Interviewer: The target is an anti-sigma factor antagonist from Micromonospora: MREREERFHVETSVSDDAVCVRAVGVVDIATVAAFRAALWAAPARPELRVDLSGVRVLSAAGVRTLVAARLWVRAQGGELVLVDPPPVVERVLRATGLRRVMPVVAGAAPERLLAAV

The starting antibody Fv, with heavy (HC) and light (LC) chains each numbered sequentially, is: VH: DVQLQESGPSLVKPSQTLSLTCSVTGDVDESDVPSWIRKFPGNRLEYMGYVFDEDLMFYNPSLKSRISITRDTSKNQYYLDLNSVTTEDTATYYCANIAGNYWGQGTLVTVSA VL: DIVLTQSPATLSVTPGNSVSLSCRASQSILSNLHWYQQKSHESPRLLIKYAKKLVSGIPSRFSGSGSGTDFTLSINSVETEDFGMYFCQQRYGPLRTFGGGTKLEIK

This is the structural model for those sequences.
Amino acid sequence: MREREERFHVETSVSDDAVCVRAVGVVDIATVAAFRAALWAAPARPELRVDLSGVRVLSAAGVRTLVAARLWVRAQGGELVLVDPPPVVERVLRATGLRRVMPVVAGAAPERLLAAV
Amino acid sequence: DVQLQESGPSLVKPSQTLSLTCSVTGDVDESDVPSWIRKFPGNRLEYMGYVFDEDLMFYNPSLKSRISITRDTSKNQYYLDLNSVTTEDTATYYCANIAGNYWGQGTLVTVSA
Amino acid sequence: DIVLTQSPATLSVTPGNSVSLSCRASQSILSNLHWYQQKSHESPRLLIKYAKKLVSGIPSRFSGSGSGTDFTLSINSVETEDFGMYFCQQRYGPLRTFGGGTKLEIK
């Protein structure tokens, strides 16, 4: 839907060692259900990369979703890694203490599969 | 490191409820949630299920009407109830974290009149 | 249900020789297959995750390969401590299922 693409959308790509979920737009109470659905639907891999480079807003609901996703990924034997959070998101991660428990990397590996077909 | 330990009765009569406890100790974090697995005589393994939270739970459909998994997070204990058992429920019962890298020692439960 | 078929049911080997154990899925599970070892009177031990990732602390003579429906566990130069049961487990869907096992025994 055009409304979903303008406000929020997700692109998923998969490799042998990782699945990358790239979030684009605003993550708030109205969109967090779509964000959560994408994270839970990601196939299990040793690493779940959540690319935040296109995120303009990360609300408290979005933060709680990342925490829950990390716990579930770790329960399955994997690790959640954040990729390229913009400065406004980085400030939220530091203020909540999540920077200490969620690895953050810059310049994620180039996309190897088609994002959002 | 995490340790898991099953406890409960080793003998249960048919039609009763089989009740087991999994205790989780060591360097436990919120992701170290056990699941239940049983091994029948003859080396057949069956995944029974888990309760990670109210939105992330799974019961094996073959057991769905009879199985209940509950937890006490303050004690790091997880409880398996299997209702209306028959001799076909005789097995060694294990708890293992969902990732499968920590297993309890297992407890043999015999269902016999 | 996703059915995993392991073959052979029993594999006899002289220590020092190499073996391969087969696990076949009734439908594609991508690389969502784990391998376990279980020796007599012990709990299962996870050897391989995601078809080919060796678990920390497992000897490098163990390796895994395959994707989709056909998977192989290989043991290079079997040692006497390796005898026992081997199970594959798929984790593609929420119902995790196990293969029937392969017994590795001394020839």
């Amino acid at each position: 839907m055009r409304e979903r693409e303008e406000r929020f959308h997700v692109e998923t790509s998969v490799s042998d060692d990782a699945v990358c979920v790239r979030a684009v737009g605003v993550v708030d109470i109205a969109t967090v259900a779509a964000f959560r659905a994408a994270l839970w639907a990601a196939p299990a891999r040793p690493e779940l990369r959540v690319d935040l480079s296109g995120v303009r807003v990360l609300s408290a609901a979005g933060v709680r979703t990342l925490v829950a996703a990390r716990l579930w990924v770790r329960a399955q034997g994997g690790e959640l890694v954040l990729v390229d959070p913009p400065p406004v998101v980085e400030r939220v991660l530091r203020a909540t203490g999540l920077r200490r428990v969620m690895p953050v990397v810059a310049g994620a590996a180039p996309e190897r599969l088609l994002a959002a077909v | 490191d995490v340790q898991l330990q099953e406890s409960g009765p080793s003998l249960v009569k048919p039609s009763q409820t089989l009740s087991l406890t999994c205790s989780v100790t060591g360097d436990v974090d919120e992701s170290d949630v056990p699941s239940w697995i049983r091994k029948f005589p003859g080396n057949r393994l069956e995944y029974m299920g888990y309760v990670f939270d109210e939105d992330l739970m799974f019961y094996n459909p073959s057991l769905k009407s009879r199985i209940s998994i509950t937890r006490d997070t303050s004690k790091n204990q997880y409880y398996l109830d299997l209702n209306s058992v028959t001799t076909e429920d005789t097995a060694t019962y294990y708890c293992a974290n969902i990732a499968g890298n920590y297993w309890g020692q297992g407890t043999l439960v015999t269902v016999s009149a | 249900d996703i059915v995993l078929t392991q073959s052979p049911a029993t594999l006899s080997v002289t220590p020092g020789n190499s073996v391969s154990l087969s696990c076949r899925a009734s439908q594609s599970i991508l690389s969502n297959l784990h391998w376990y070892q279980q020796k007599s009177h012990e709990s299962p031990r996870l050897l391989i995750k995601y078809a080919k990732k060796l678990v920390s602390g497992i000897p490098s003579r163990f390796s895994g390969s395959g994707s989709g429906t056909d998977f192989t566990l290989s043991i290079n130069s079997v040692e006497t401590e390796d005898f026992g049961m081997y199970f594959c487990q798929q984790r593609y869907g929420p119902l995790r299922t196990f293969g029937g096992g392969t017994k590795l025994e001394i020839k």

Designer: Every structure and binding outcome we discuss is computed rather than measured.

Interviewer: Would HC Tyr50Trp, HC Phe52Val, HC Asp55Trp and LC Asn32Tyr together tighten or loosen the grip on the target?

Designer: Loosen it greatly, by prediction. In the parent, meaning the best design so far, HC Tyr50 rests against target Trp72, and HC Phe52 covers target Leu71, Trp72 and Ala75. The other two positions contribute little contact. Disturbing that aromatic cover may be costly, but the design has no reliable pose, and no single change can be blamed.

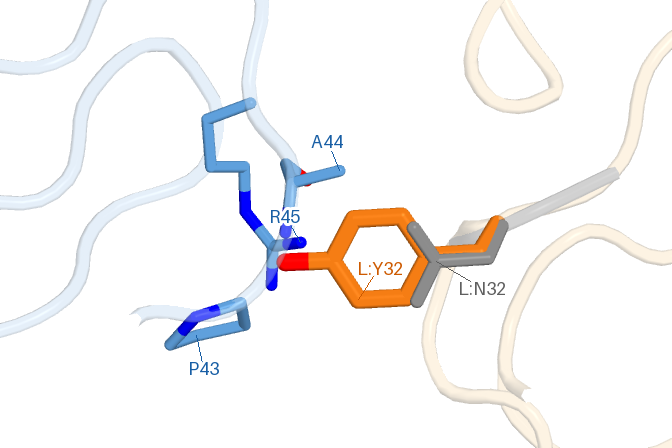
LC Asn32Tyr is overlaid on the parent's pose near target Pro43, Ala44 and Arg45, with the old side chain gray, the new orange and target residues blue. The close-ups each come from a single predicted structure, whose polar contacts are dashed; a bond that most other predictions lack is treated as absent in the text.

Interviewer: Does combining HC Leu56Pro, HC Ala99Val, LC Asn32Gln and LC Arg96Tyr improve binding?

Designer: No, predicted binding is worse. HC Pro56 still touches target Trp40 and Trp72, while HC Val99 keeps the backbone hydrogen bond to target Ala75 and reaches Gly77. LC Gln32 gains hydrogen bonds to target Asp16, and LC Tyr96, like the arginine, only grazes target Gln76. These contacts don't explain the decline.

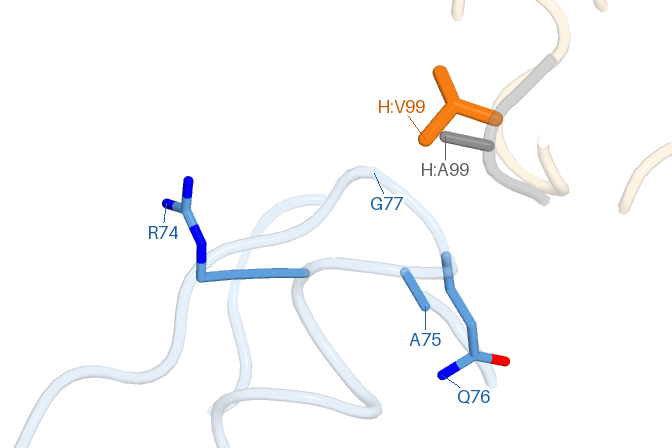
HC Ala99Val is shown with target Arg74, Ala75, Gln76 and Gly77.

Interviewer: If HC Ser31Gly were built, would it beat the parent at binding?

Designer: Probably not; they are predicted to be about even, so serine stays. It lies against target Leu71, Arg74 and Ala75, whereas glycine only brushes Leu71 and Ala75. Elsewhere, LC Ser31 gains hydrogen bonds to target Asp16, which may offset the loss.

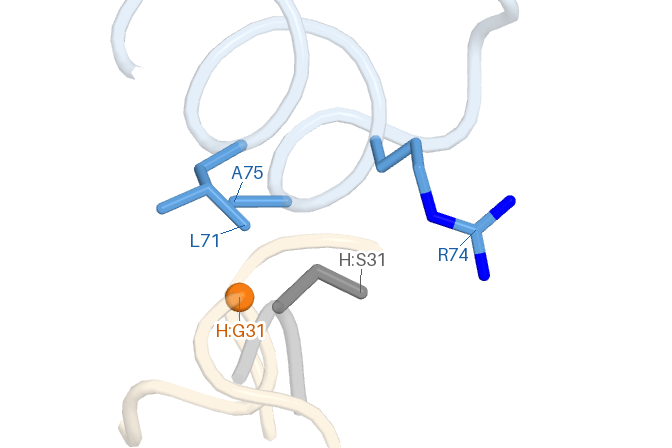
HC Ser31Gly is shown with target Leu71, Arg74 and Ala75.

Interviewer: Would you call HC Tyr50Lys better, worse or a tie?

Designer: Far worse, as modelled. The tyrosine sits against target Trp72, and with lysine no dependable pose emerges. A flexible, charged side chain is probably a poor substitute for a broad ring beside tryptophan.

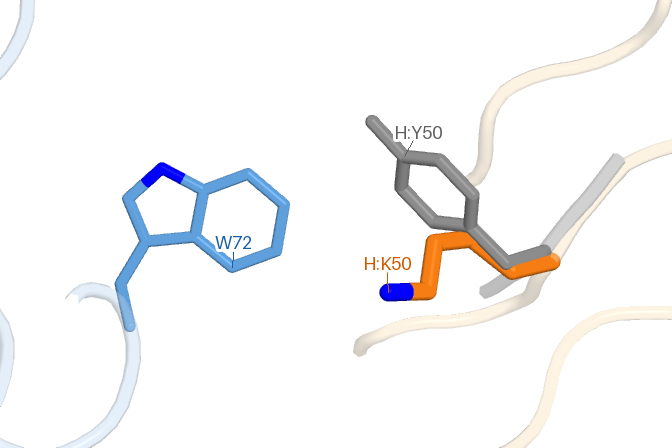
HC Tyr50Lys is overlaid on the parent's pose beside target Trp72.

Interviewer: Relative to the parent, would HC Ser31Asn be expected to raise or lower binding?

Designer: Lower it, the prediction says. Asparagine keeps serine's contact with target Leu71 and Ala75 but loses Arg74, and the salt bridge from HC Asp29 to that arginine disappears too. Since glycine is tolerated, this spot against the helix seems to prefer a small residue.

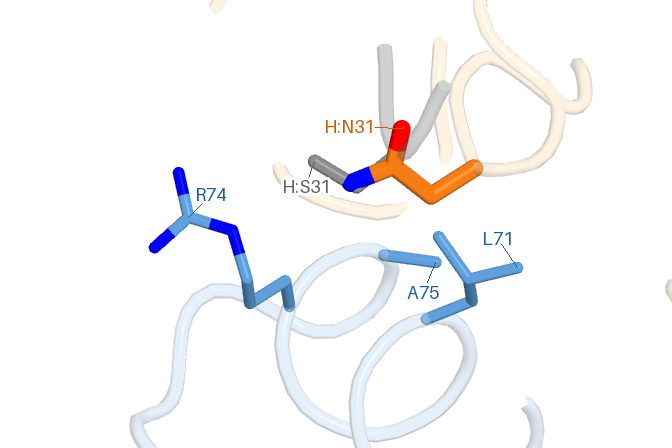
HC Ser31Asn is shown with target Leu71, Arg74 and Ala75.

Interviewer: Does HC Ala99Trp do anything to binding?

Designer: Yes, it sharply weakens predicted binding. The alanine's backbone hydrogen-bonds to the backbone of target Ala75, which requires a close approach. Tryptophan may be too bulky for that, although the design cannot be placed with enough certainty to tell.

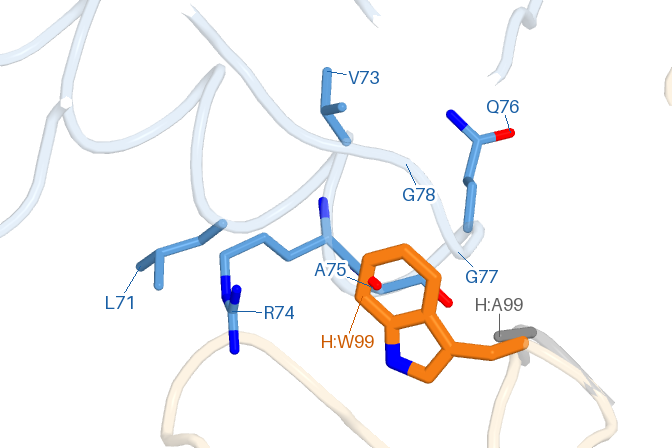
HC Ala99Trp is overlaid on the parent's pose near target Arg74, Ala75, Gln76 and Gly77.

Interviewer: Would HC Leu56Asn tighten or loosen the grip?

Designer: Tighten it, by prediction, and this becomes the parent. Leucine simply leans on target Trp40 and Trp72. Asparagine stays against Trp72 and hydrogen-bonds to both. Tryptophan is largely hydrophobic, but its ring NH can donate a hydrogen bond, so a compact amide plausibly suits this site.

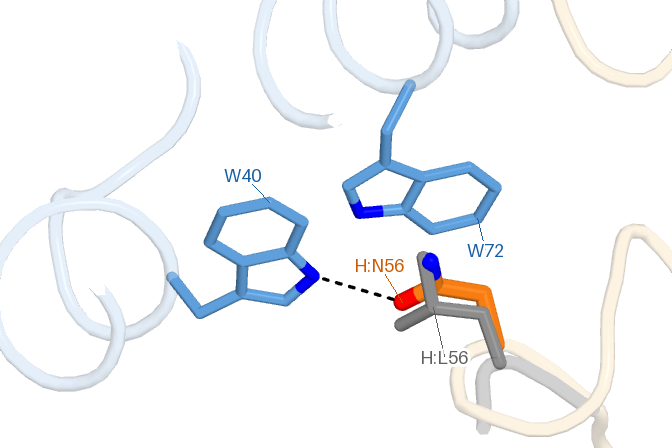
HC Leu56Asn is shown with target Trp40 and Trp72.

Interviewer: Does LC Tyr50Glu make it bind better?

Designer: No, computed binding stays about the same, and the parent is kept. The tyrosine touches target Ala44, Arg45 and Pro46 and hydrogen-bonds to the Gln76 backbone. Glutamate makes no lasting contact, and the pose shifts. Among other exchanges, HC Glu30 gains salt bridges to target Arg70 and Arg74, while HC Asp29 loses its own. Gains and losses may cancel.

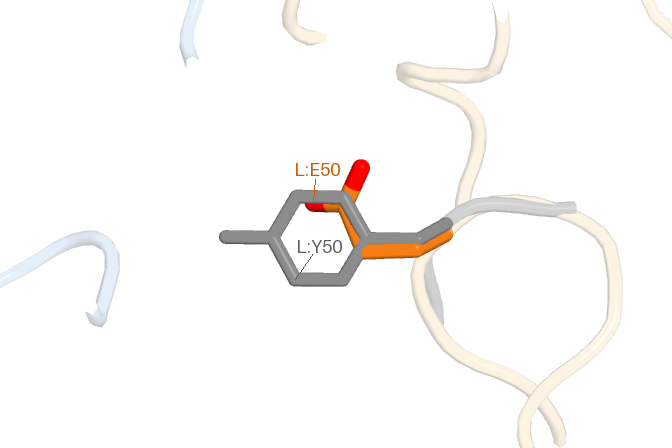
LC Tyr50Glu is shown with the parent overlaid on the new pose and no target residue close enough to draw.

Interviewer: Suppose LC Tyr50Arg were built. Would it beat the parent?

Designer: Probably not; it is predicted to fall far short. No trustworthy pose remains to show what replaces the tyrosine's contacts. Since glutamate is tolerated, losing the ring seems an insufficient explanation. A positive charge near target Arg45 is the likelier problem.

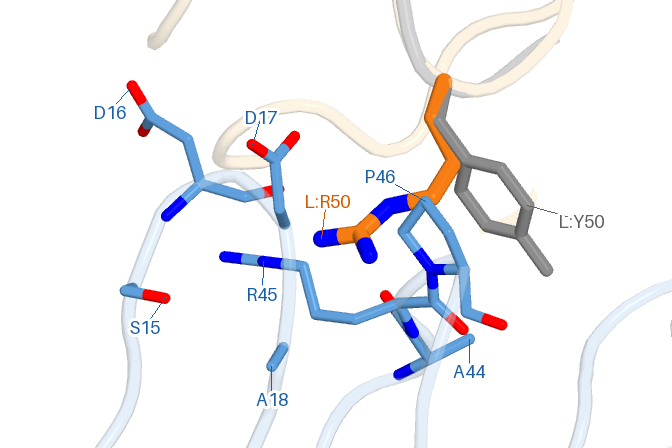
LC Tyr50Arg is overlaid on the parent's pose near target Asp16, Ala44, Arg45 and Pro46.

Interviewer: Take HC Asp53Ile, HC Ile98Val, LC Tyr50Glu and LC Lys53Thr together: better, worse or a tie?

Designer: Better, as modelled, and all four carry forward. HC Ile53 reaches target Ala68, where aspartate has no stable contact, and HC Val98 touches target Trp72 as well as Ala75. Both LC positions let go of target Pro46. The pose shifts, and HC Glu54 gains a salt bridge to target Arg36 and backbone hydrogen bonds involving Arg36 and Trp40. Losses include the HC Asp29 bridge to target Arg74 and the HC Asn56 hydrogen bond to target Trp40. A closer fit to the helices may outweigh these, but no change earns the credit alone.

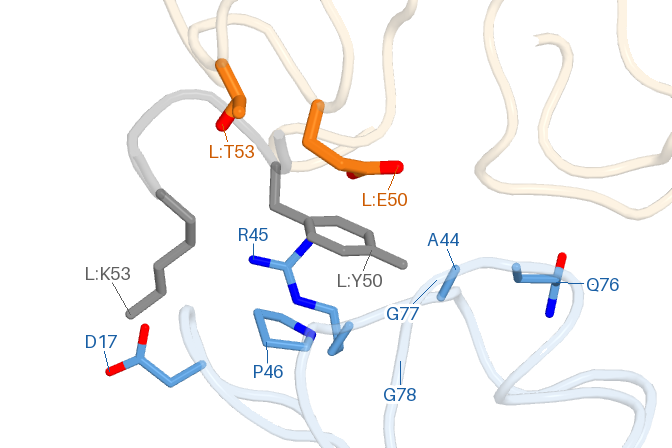
LC Tyr50Glu and LC Lys53Thr are shown with target Ala44, Arg45, Pro46 and Gln76.

Interviewer: Against this new parent, should LC Arg91Thr raise or lower binding?

Designer: Lower it steeply, according to the prediction. The arginine has no persistent target contact, yet with threonine there is no convincing pose. Direct contacts don't explain this; the arginine may support the surrounding loops.

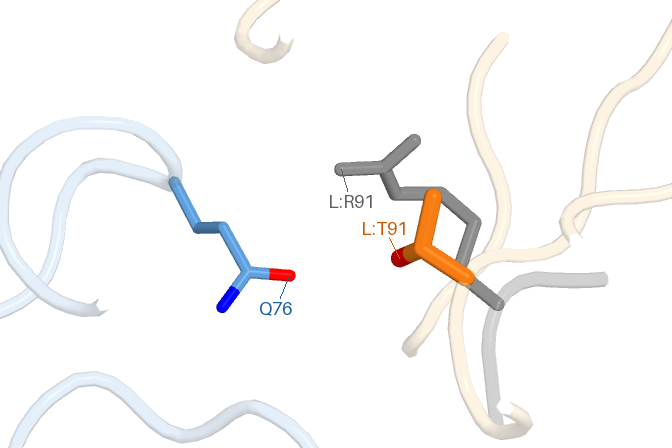
LC Arg91Thr is shown with target Gln76.

Interviewer: Does HC Pro34Val have any effect on binding?

Designer: Yes, modelled binding is much weaker. Neither residue steadily touches the target, but HC Val33 gains contact with target Ala75 as HC Ser31 loses it, and HC Glu54 stops resting against target Arg64. Proline restricts the backbone, so it may hold this loop in a useful shape.

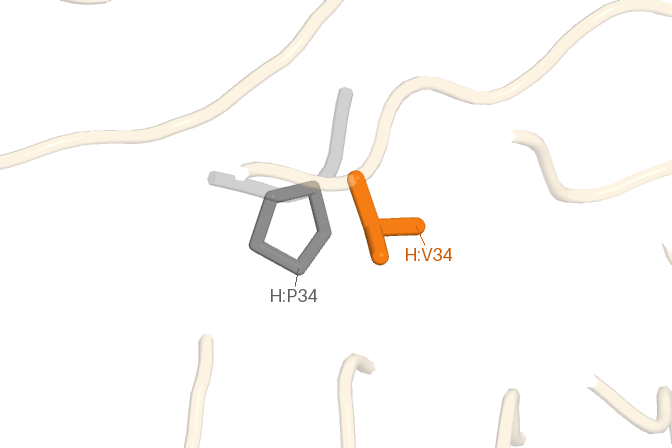
HC Pro34Val is shown with no target residue close enough to draw.

Interviewer: Would HC Asp32Phe tighten or loosen the hold?

Designer: Tighten it, by prediction, making this the parent. Neither side chain has a stable target contact, so the effect looks indirect. HC Ser31 gains a hydrogen bond to the target Leu71 backbone, HC Val33 meets target Ala75, and LC Glu50 forms a salt bridge with target Arg45. Phenylalanine may settle the loop so that its neighbours fit better.

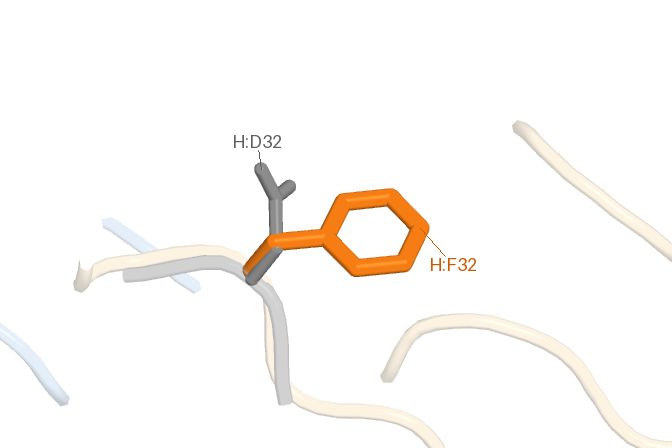
HC Asp32Phe is shown with no target residue within drawing range.

Interviewer: Does LC Arg91Phe improve binding?

Designer: No, it is predicted to bind far worse. Phenylalanine presses on target Ala44, which arginine only skims, but the pose moves. Despite some new contacts, HC Ser31 loses its hydrogen bond to target Leu71, HC Phe52 leaves that leucine, and HC Glu54 loses its backbone hydrogen bond with target Trp40. Together with the threonine result, this suggests arginine helps maintain the binding geometry.

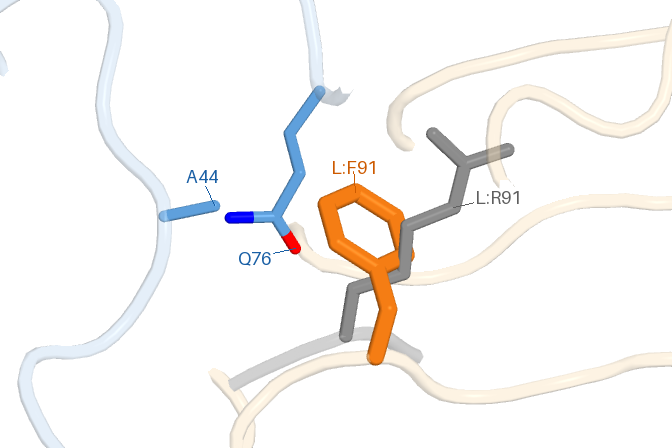
LC Arg91Phe is shown with target Ala44 and Gln76.

Interviewer: Assuming HC Glu54Arg were built, would it outdo the parent?

Designer: Probably not; its expected binding is far weaker. The glutamate forms salt bridges with target Arg36 and Arg64 and lies against Ala68. Arginine would bring a positive charge to that positive patch, so repulsion is a reasonable inference, though there is no reliable pose to inspect.

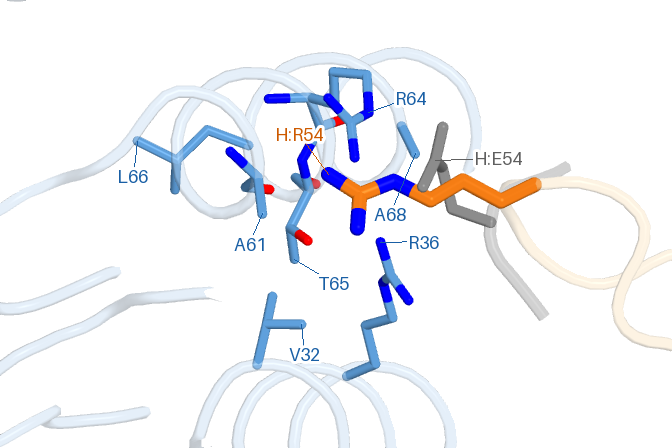
HC Glu54Arg is overlaid on the parent's pose near target Arg36, Arg64 and Ala68.

Interviewer: Is LC Tyr92Ser better, worse or a tie?

Designer: Worse, as computed. The tyrosine lies against target Pro43, which serine scarcely reaches. Aromatic rings pair well with proline's ring, and losing that surface probably accounts for the drop.

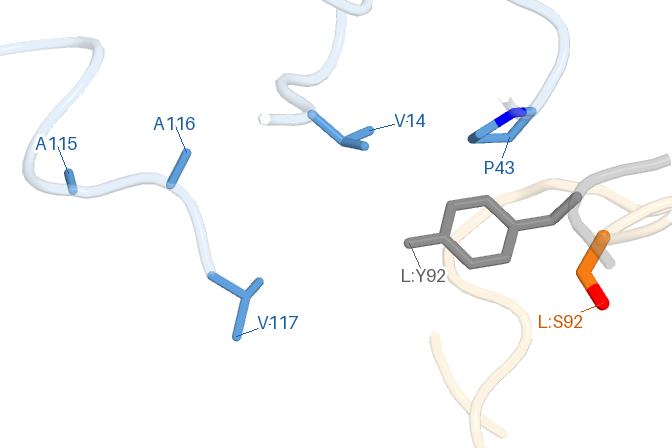
LC Tyr92Ser is shown with target residues including Val14 and Pro43.

Interviewer: Would the reversion HC Asn56Leu be expected to raise or lower binding?

Designer: Lower it greatly, in the prediction. In this parent, asparagine touches target Trp40 and Trp72 without its earlier hydrogen bonds, and leucine keeps only Trp40. HC Ser31 also loses target Ala75, HC Ile53 loses target Ala68, and HC Glu54 loses its bridge to target Arg36. Asparagine wins in both settings, so its advantage may involve size and loop fit as well as hydrogen bonding.

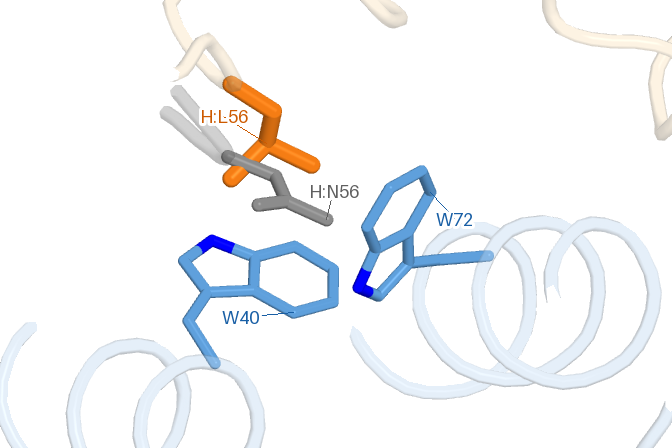
HC Asn56Leu is shown with target Trp40 and Trp72.

Interviewer: Do HC Ser31Trp, HC Val33Leu, LC Ser31Arg and LC Tyr92Trp together affect binding?

Designer: Yes, they severely weaken predicted binding, leaving no credible pose. In the parent, HC Ser31 hydrogen-bonds to the target Leu71 backbone, HC Val33 touches target Trp72 and Ala75, LC Ser31 hydrogen-bonds to target Asp16, and LC Tyr92 meets target Pro43. Every change adds bulk at an existing contact, so crowding is plausible, but their effects can't be separated.

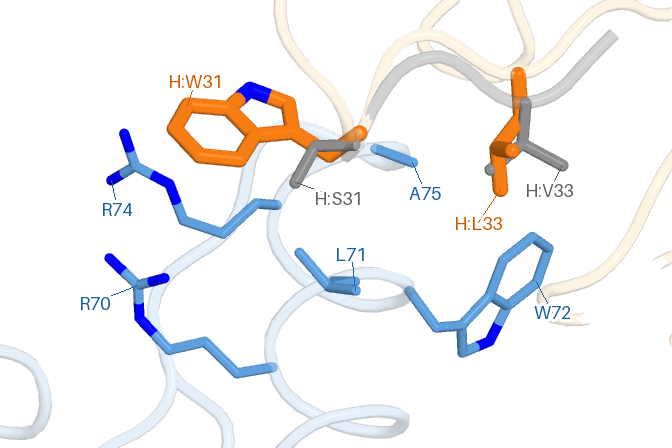
HC Ser31Trp and HC Val33Leu are overlaid on the parent's pose near target Leu71, Trp72, Arg74 and Ala75.

Interviewer: Which design comes out best overall?

Designer: The one carrying HC Asp32Phe, HC Asp53Ile, HC Leu56Asn, HC Ile98Val, LC Tyr50Glu and LC Lys53Thr. It is predicted to bind far better than the start, with a confidently modelled interface. Its sequence is: VH: DVQLQESGPSLVKPSQTLSLTCSVTGDVDESFVPSWIRKFPGNRLEYMGYVFIEDNMFYNPSLKSRISITRDTSKNQYYLDLNSVTTEDTATYYCANVAGNYWGQGTLVTVSA VL: DIVLTQSPATLSVTPGNSVSLSCRASQSILSNLHWYQQKSHESPRLLIKEAKTLVSGIPSRFSGSGSGTDFTLSINSVETEDFGMYFCQQRYGPLRTFGGGTKLEIK

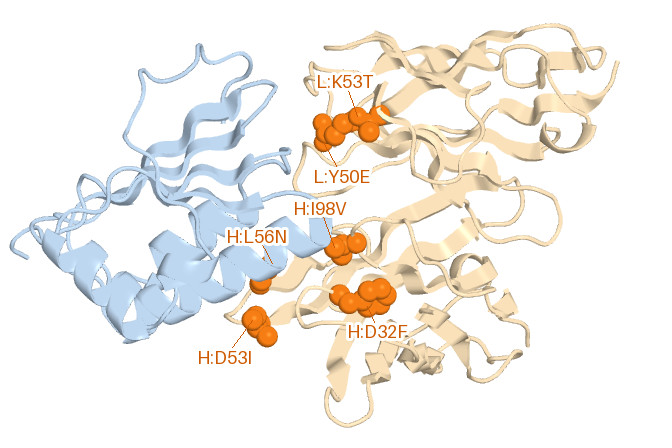
The final complex shows the target in pale blue, the binder in pale orange and side chains that differ from the start as orange spheres.

Interviewer: What does this target want from a binder?

Designer: The predictions favor covering the target helix at Ala68, Leu71, Trp72 and Ala75 with aromatic HC Tyr50 and HC Phe52 and aliphatic HC Val33, HC Ile53 and HC Val98, though only HC Tyr50 among these is changed on its own. They favor a small residue at HC position 31 and asparagine over leucine at HC position 56, beside the target's tryptophans.

Around that core, acidic side chains meet the target's arginines: HC Glu54 pairs with Arg36 and Arg64, and LC Glu50 with Arg45, although introducing that LC glutamate alone is neutral. LC Tyr92 supplies a ring for target Pro43, and LC Ser31 a hydrogen-bond partner for target Asp16.

The predictions also favor HC Phe32, HC Pro34 and LC Arg91, so a residue with little direct contact can still matter. They disfavor positive charge at HC positions 50 and 54 and LC position 50, and added bulk at HC positions 31 and 99.